The target was the bacterial cell division ATP-binding protein FtsE.

Target sequence: MIVIDSVDKTYHLKGNDVEALKKVSLTIEDGTIYGVIGYSGAGKSTLVRCINLLEVPDSGSITVNGTQLTWHDSEGNFHRKTNHEMKKVRRGIGMIFQHFNLLDRSTVFDNVAYPLKYNGLKKEEIEARVTELLELVDLSDKRNVYPSQLSGGQKQRVAIARALANNPKVLLSDEATSALDPEATASILNLLKELNKKLGLTIIIITHEMSVIKSICHRVAVMEKGRVVEEGDVYSIFAEPKQEITKKFIASQSSLAKVSTLVNDPLVNNPAEGGRLIKLTFLKNSVGESLISLVSQKFNVRLNIVLANVEMIQDSPLGEIIVVIKGEEKNIDAAIAHFAEQKVKVTELEAN

Starting minibinder sequence: SRRERDERRVFRILRVRLTLVLDGGGEEEDVQAALREALSDIRAEGLEGAFTPSHARAVSRFFRAYREGGVSRKYFAALRMS

Computed backbone of the complex, before any changes:
């Protein structure tokens, strides 16, 4: 389990201080695929690099699998592990980078073997381990190939195999798919998902893309300006985002960008009739059969469907229907209240 | 230019080797060995003439930061990761 408690980090540049982390607190459970999302400058990479102490925070406590990396004593004095003391901790943490960091003059085999050369293993033991790792990442046929002969996705598979060489319990992924095309991205994310299941790995994924979070993460933290502004399970974050930045990340991935265009199209909606723009969210446990039709009749309102979508989040459905509801305001209010009674989430949207 | 390209390649060789040993949990002796391996790679690629005082200063800053208990993205940036 990784526990981050009230961690601060400020960089002192020439005349400009950058508060990269501002009292950041997170708990990451063992075997979780945990996402950290935010725009550039949100503090994501700084936070992840504090976990293996490549970045040393100014204050706060960090504990990795019961081992304290930073702490405050009973007098409030800040302490940290030295680089020597971090040796065993870092061997338990694999890192994957956006730009692979492969040794261009080494074969695939030798790149994957690189972390093992400091462990006193016999040549036969290294051979067996690397063979196993190359099988895990589907690169057994590439063992004698050099990085220049690999696709971006294959390079990242080599980097993943290398990161696993010392049998880590934790894998840190810093934008590992951002330089990959969509097909290679999906392939790498599926590999990480399989490794989490097979090996029980804790995987921490830094990204600026909500689609990556939706694809493999169990939980997510949303960062803005050095702070964690929202945190939770991925299904709940998609179903009930609370912060505006979270809504923006979800909207940029979803069909919601089309709503303004569709609501103003006379084939979809007659603006002269007025009405209120609302989103109906149907959760995996919601009963949605005929509900729109029943509400329309019961409350004497019209529900003009602008957009309907069903997404699968962690193998659970999330249904969204965007409507313009038209009628007397009293009846609209009653209809909205009835949707809430039926456990359908109602969100009022701006039409402009 | 060819000279600028070769100087960036020297930085990349240094960065990759030093990053990998830190990620593997290397001690200071292992970090120093990784530097020697990077210099060997530079020689093997015929890049000795592209190693400048700027590279030497970047390596010195990296080791100072390492001994002071932290190696941040900024200290890797001193190795000109472009």
């Amino acid at each position: 389990m990784i526990v981050i408690d009230s961690v601060d980090k400020t960089y002192h540049l020439k005349g400009n201080d950058v508060e990269a982390l501002k009292k950041v607190s997170l708990t990451i459970e063992d075997g979780t695929i945990y996402g950290v999302i935010g725009y550039s400058g949100a503090g994501k990479s700084t936070l992840v690099r504090c976990i293996n102490l490549l970045e040393v925070p100014d204050s706060g406590s960090i504990t990795v699998n019961g081992t304290q990396l930073t702490w405050h004593d009973s007098e409030g004095n800040f302490h940290r592990k030295t680089n020597h003391e971090m040796k065993k901790v870092r061997r338990g943490i694999g890192m994957i980078f956006q730009h692979f960091n492969l040794l261009d003059r080494s074969t695939v085999f030798d790149n994957v073997a690189y972390p093992l050369k400091y462990n006193g293993l016999k040549k036969e033991e290294i051979e067996a381990r690397v063979t196993e790792l190359l099988e895990l990442v589907d690169l057994s046929d590439k063992r004698n190939v050099y990085p220049s002969q690999l696709s971006g996705g294959q390079k990242q598979r080599v980097a993943i195999a290398r990161a696993l060489a010392n049998n880590p319990k934790v894998l840190l992924s810093d934008e590992a798919t951002s330089a990959l095309d969509p097909e290679a991205t999906a392939s790498i994310l599926n590999l990480l998902k399989e490794l989490n299941k097979k090996l029980g790995l804790t995987i921490i994924i830094i990204t600026h893309e909500m689609s990556v979070i939706k694809s493999i993460c169990h939980r997510v933290a949303v960062m803005e300006k050095g702070r964690v502004v929202e945190e939770g399970d991925v299904y709940s974050i998609f179903a009930e985002p609370k912060q505006e930045i979270t809504k923006k990340f979800i909207a940029s991935q979803s069909s919601l960008a089309k709503v303004s265009t569709l609501v103003n199209d006379p084939l979809v909606n007659n603006p002269a009739e007025g009405g209120r723009l609302i989103k109906l969210t149907f959760l995996k446990n919601s009963v949605g059969e005929s509900l729109i039709s029943l509400v329309s009749q019961k409350f004497n309102v019209r529900l003009n469907i602008v957009l309907a979508n069903v997404e699968m989040i962690q193998d659970s459905p999330l249904g969204e229907i965007i409507v313009v509801i038209k009628g007397e305001e009293k009846n609209i209010d009653a209809a909205i209240a009835h949707f809430a009674e039926q456990k359908v989430k109602v969100t009022e949207l701006e039409a402009n | 230019s060819r000279r600028e390209r070769d100087e960036r390649r020297v930085f990349r060789i240094l960065r990759v080797r030093l990053t990998l040993v830190l990620d593997g949990g290397g001690e200071e002796e292992d970090v120093q060995a990784a530097l020697r391996e990077a210099l060997s790679d530079i020689r093997a690629e015929g890049l000795e003439g592209a190693f400048t005082p700027s590279h030497a200063r970047a390596v010195s800053r990296f080791f100072r930061a390492y001994r002071e208990g932290g190696v941040s993205r900024k200290y890797f940036a001193a190795l000109r990761m472009s």

All structures and binding effects described here were computed, not observed.

## Round 1: positions 24 and 76

Substituting G to Y at position 24 and F to R at position 76 made predicted binding far stronger. On the binder's first helix, glycine had hardly reached FtsE, whereas tyrosine lay against target Y114, P115 and R162, plausibly filling vacant space. In the fourth helix, arginine replaced an unengaged ring and approached the like-charged target R49. This variant became the working design.

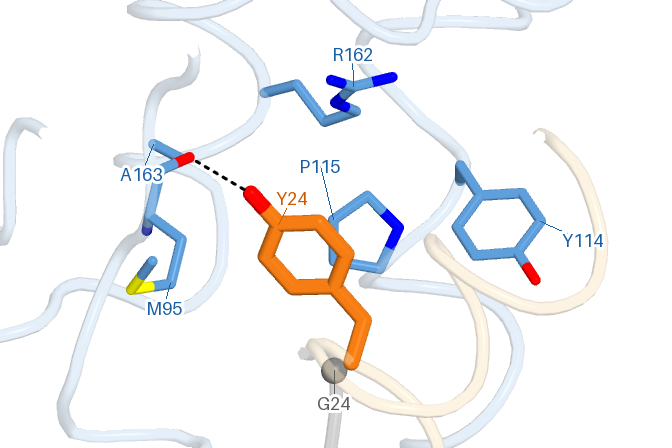
G to Y at position 24, with the old residue gray, the new orange, and target residues including Y114, P115 and R162 blue. The close-ups each come from a single predicted structure, whose polar contacts are dashed; only those that persist from model to model count as bonds in the text.

## Round 2: positions 21 and 23

V to A at position 21 and D to Y at position 23 brought a predicted gain. Binder A21 made a backbone hydrogen bond to target Y114, which valine had only grazed. Aspartate had rested on target M95; tyrosine also reached target N52, L54 and R90 and hydrogen-bonded to the I93 backbone. Either substitution could have helped, and both were kept.

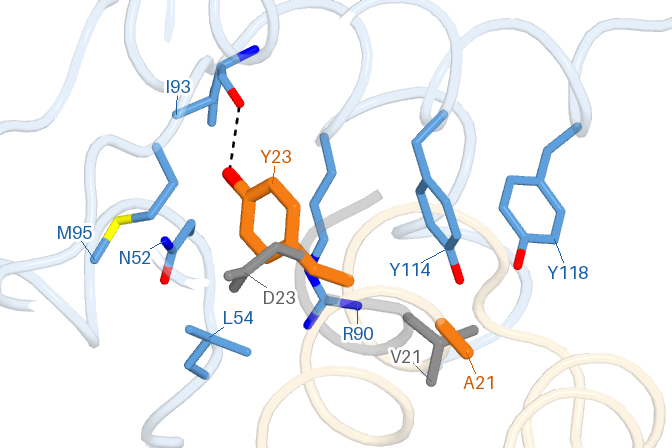
V to A at position 21 and D to Y at position 23, with target L54, I93, M95 and Y114.

## Round 3: positions 45 and 73

E to Y at position 45 and R to V at position 73 left the ranking essentially unchanged. Position 45, in the second helix, still met target R105, and position 73 still met target Y11, suggesting that neither contact required a charge. Neither substitution was retained.

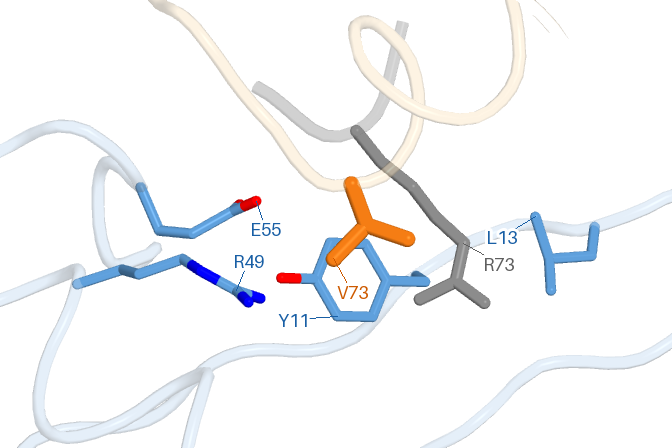
R to V at position 73, with target Y11 and E55.

## Round 4: positions 20 and 71

Together, L to V at position 20 and V to L at position 71 were predicted to destabilize the complex. Binder V20 kept target Y114 but exchanged L103 for N101, so the shorter side chain may have covered this hydrophobic patch less well. Binder L71 added a backbone hydrogen bond to target L54, but the pair was discarded.

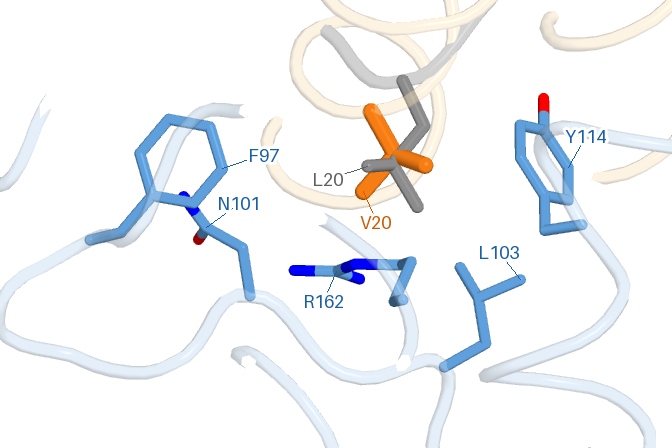
L to V at position 20, with target N101, L103 and Y114.

## Round 5: positions 16 and 17

Predicted binding held steady after V to I at position 16 and R to H at position 17. The larger isoleucine added target L102 to its neighbours N101 and L103, while histidine leaned on target L103 as arginine had. The working design stayed as it was.

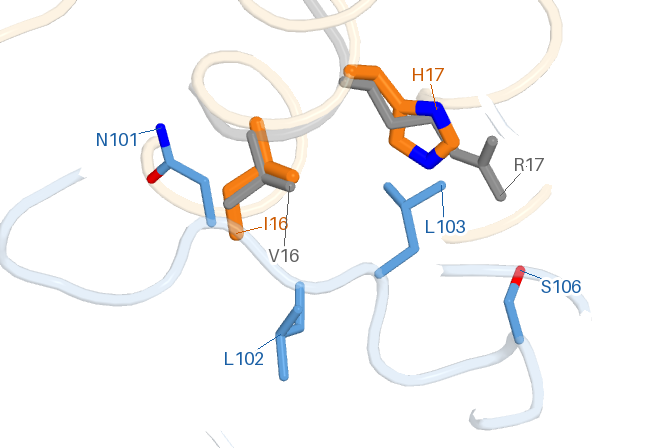
V to I at position 16 and R to H at position 17, with target N101, L102 and L103.

## Round 6: positions 20 and 21

A variant with L to V at position 20 and A to L at position 21 ranked far worse and was dropped. Valine again lost target L103, and leucine met target Y118 in place of the backbone bond to Y114. Binder Y23 lost its bond to target I93, and binder Y24 left target Y114, suggesting that added bulk at position 21 shifted the helix.

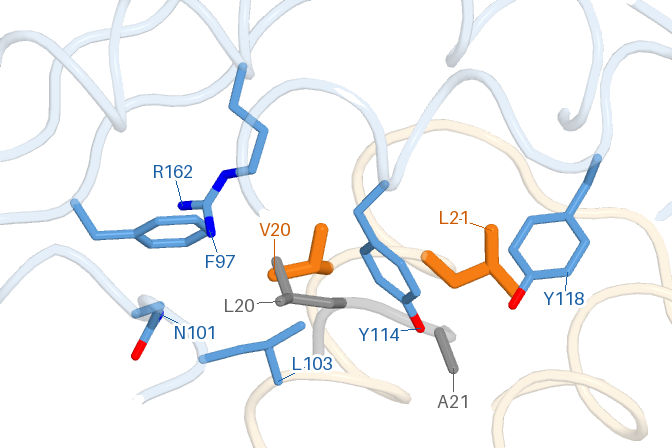
L to V at position 20 and A to L at position 21, with target L103, Y114 and Y118.

## Round 7: positions 17 and 23

R to F at position 17 and Y to S at position 23 gave neither a predicted gain nor a loss. Phenylalanine preserved the contact with target L103, but serine gave up tyrosine's broad packing and hydrogen bond. A new salt bridge from binder E27 to target K87 may have compensated, although the contacts did not clearly explain the tolerance. The pair was not adopted.

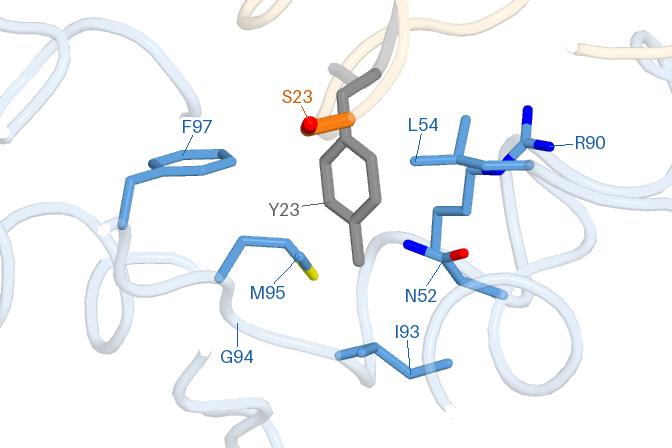
Y to S at position 23, with target L54, R90, I93 and M95.

## Round 8: positions 27 and 73

With E to D at position 27 and R to K at position 73, the design ranked about the same. The binder's loop residue D27 kept a hydrogen bond to target H84 and paired with K87, while binder K73 added target L13 and E55 to Y11. Both substitutions conserved charge, perhaps explaining the similar rank, and neither was kept.

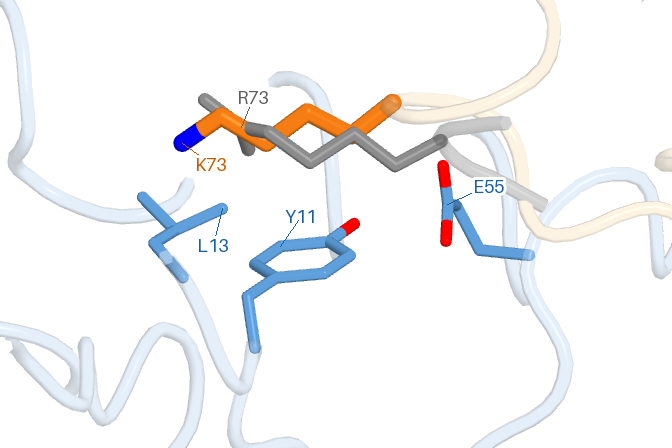
R to K at position 73, with target Y11, L13 and E55.

## Round 9: positions 20 and 44

L to D at position 20 and A to E at position 44 produced a large predicted loss. Aspartate formed a salt bridge with target R162 but abandoned L103 and Y114, probably a poor trade given the cost of burying charge. Binder E44 made no lasting contact where alanine had brushed target R105. Both were rejected.

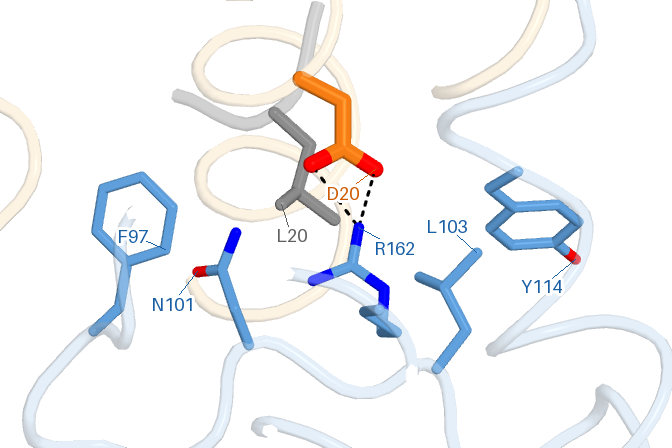
L to D at position 20, with target L103, Y114 and R162.

## Round 10: positions 17 and 23

The variant carrying R to E at position 17 and Y to F at position 23 was predicted to bind more weakly and was set aside. Lacking the hydroxyl, phenylalanine lost the bond to target I93, along with packing against R90. Serine had also lacked that bond without penalty, however, so the negative charge of binder E17, still against target L103, may have contributed.

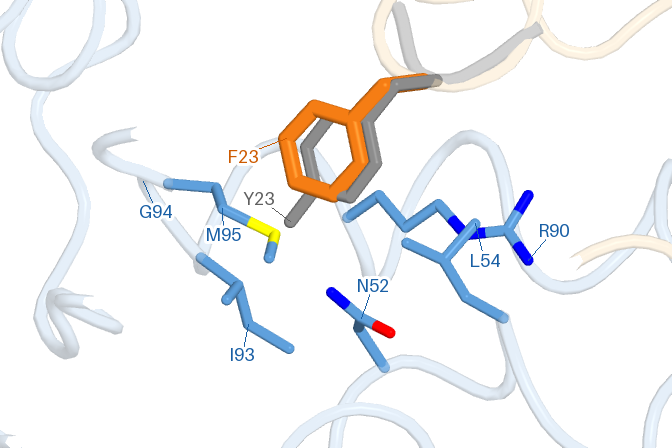
Y to F at position 23, with target R90, I93 and M95.

## Round 11: positions 71 and 72

V to I at position 71 and S to N at position 72 had no appreciable effect on predicted binding. Both new residues only skimmed target L54 and E55, as serine had, suggesting that valine's closer contact with target L54 mattered little. Neither was carried forward.

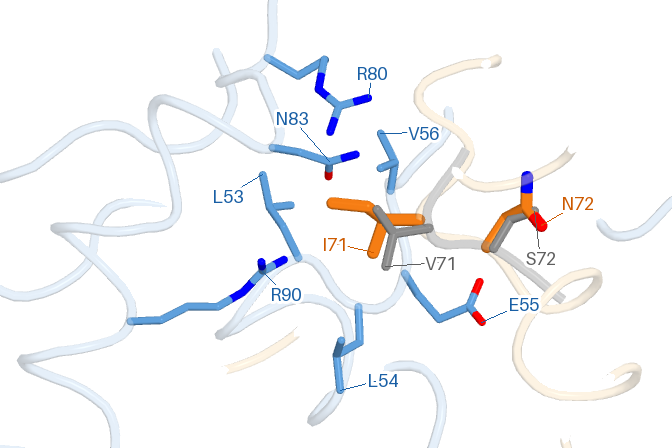
V to I at position 71 and S to N at position 72, with target L54 and E55.

## Round 12: positions 23 and 24

Y to D at position 23 and Y to G at position 24, both reversions, weakened predicted binding. Aspartate held only target M95, and glycine could not replace the ring against target Y114, P115 and Y118. Reduced surface burial was the likely cause, and the working design kept both tyrosines.

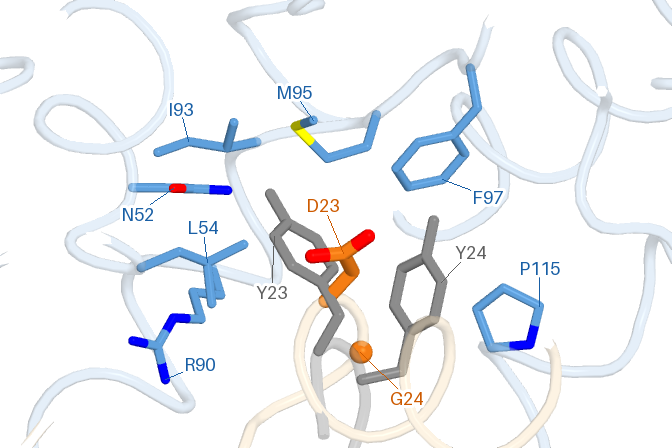
Y to D at position 23 and Y to G at position 24, with target L54, M95 and P115.

## Round 13: positions 71 and 76

The ranking scarcely moved with V to N at position 71 and R to H at position 76. Position 71 shifted from target L54 to V56. Histidine avoided the like charge of target R49 but replaced a salt bridge to E55 with a hydrogen bond, effects that may have cancelled. The working design was unchanged.

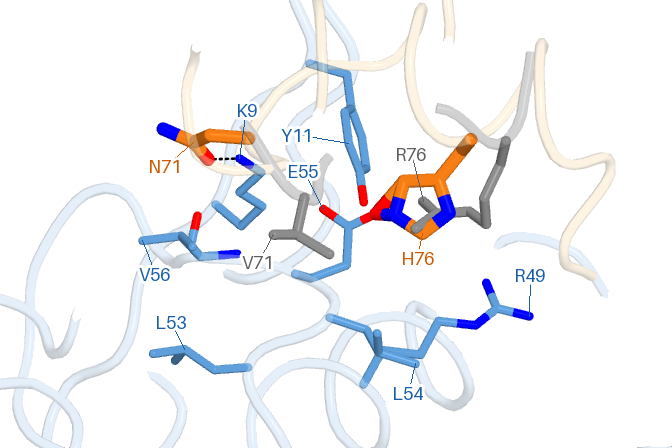
V to N at position 71 and R to H at position 76, with target R49, L54, E55 and V56.

## Round 14: positions 22 and 24

L to W at position 22 with Y to L at position 24 ranked worse. Tryptophan reached target L54 from a previously marginal position, while binder L24 retained target Y114 and P115 but lost Y118. An aromatic ring may have suited this tyrosine-lined surface better. The pair was discarded.

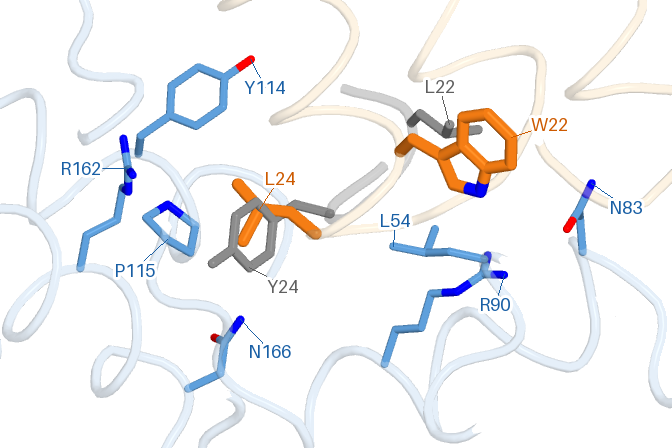
L to W at position 22 and Y to L at position 24, with target L54, Y114 and P115.

## Round 15: positions 74 and 76

K to A at position 74 and R to F at position 76 were predicted to stabilize the complex, and both were kept. Position 74 had no stable contact before or after, and phenylalanine gave up arginine's contacts with target Y11, R49 and E55. Elsewhere, binder Y23 gained target F97. Reduced positive charge near target R49 might have helped, but the variant with histidine at position 76 had brought no gain, leaving the cause uncertain.

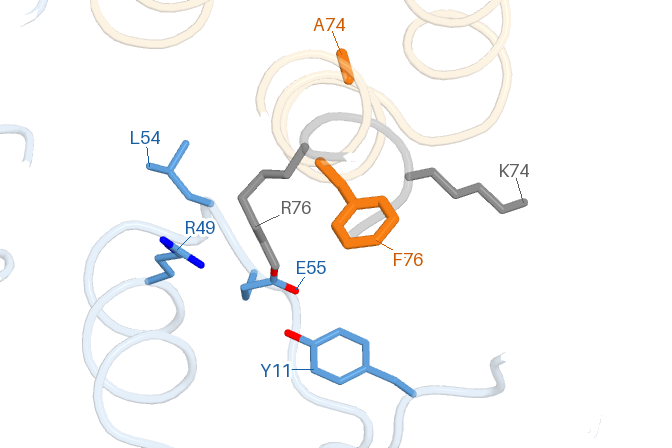
K to A at position 74 and R to F at position 76, with target Y11, R49 and E55.

## The final design and the preferences of FtsE

The round 15 variant was the best overall and ranked far better than the start, differing from it by A21, Y23, Y24 and A74.

Final sequence: SRRERDERRVFRILRVRLTLALYYGGEEEDVQAALREALSDIRAEGLEGAFTPSHARAVSRFFRAYREGGVSRAYFAALRMS

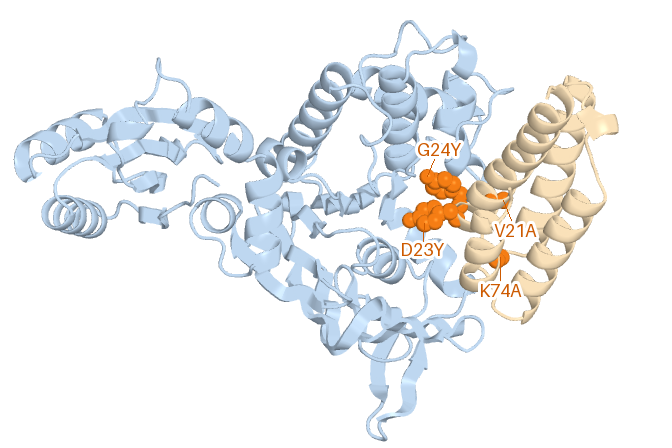
The final complex, with FtsE pale blue, the binder pale orange and side chains that differ from the start as orange spheres.

The predictions favored an interface carried by the binder's first helix: leucine at position 20 against target L103 and Y114, a small residue at 21, and tyrosine at 24 against target Y114, P115 and Y118. Tyrosine at 23 packed broadly around target M95, although serine was tolerated in one pairing. Around this core, binder R9, D30 and E37 complemented the charges of target D104, K87 and K117, respectively, while the fourth helix accepted varied side chains.

Because substitutions came in pairs, individual preferences remained inferences. The predictions disfavored variants with a shorter or acidic residue at binder position 20, a bulky one at 21, no aromatic ring at 24, or glutamate at 17 combined with phenylalanine at 23.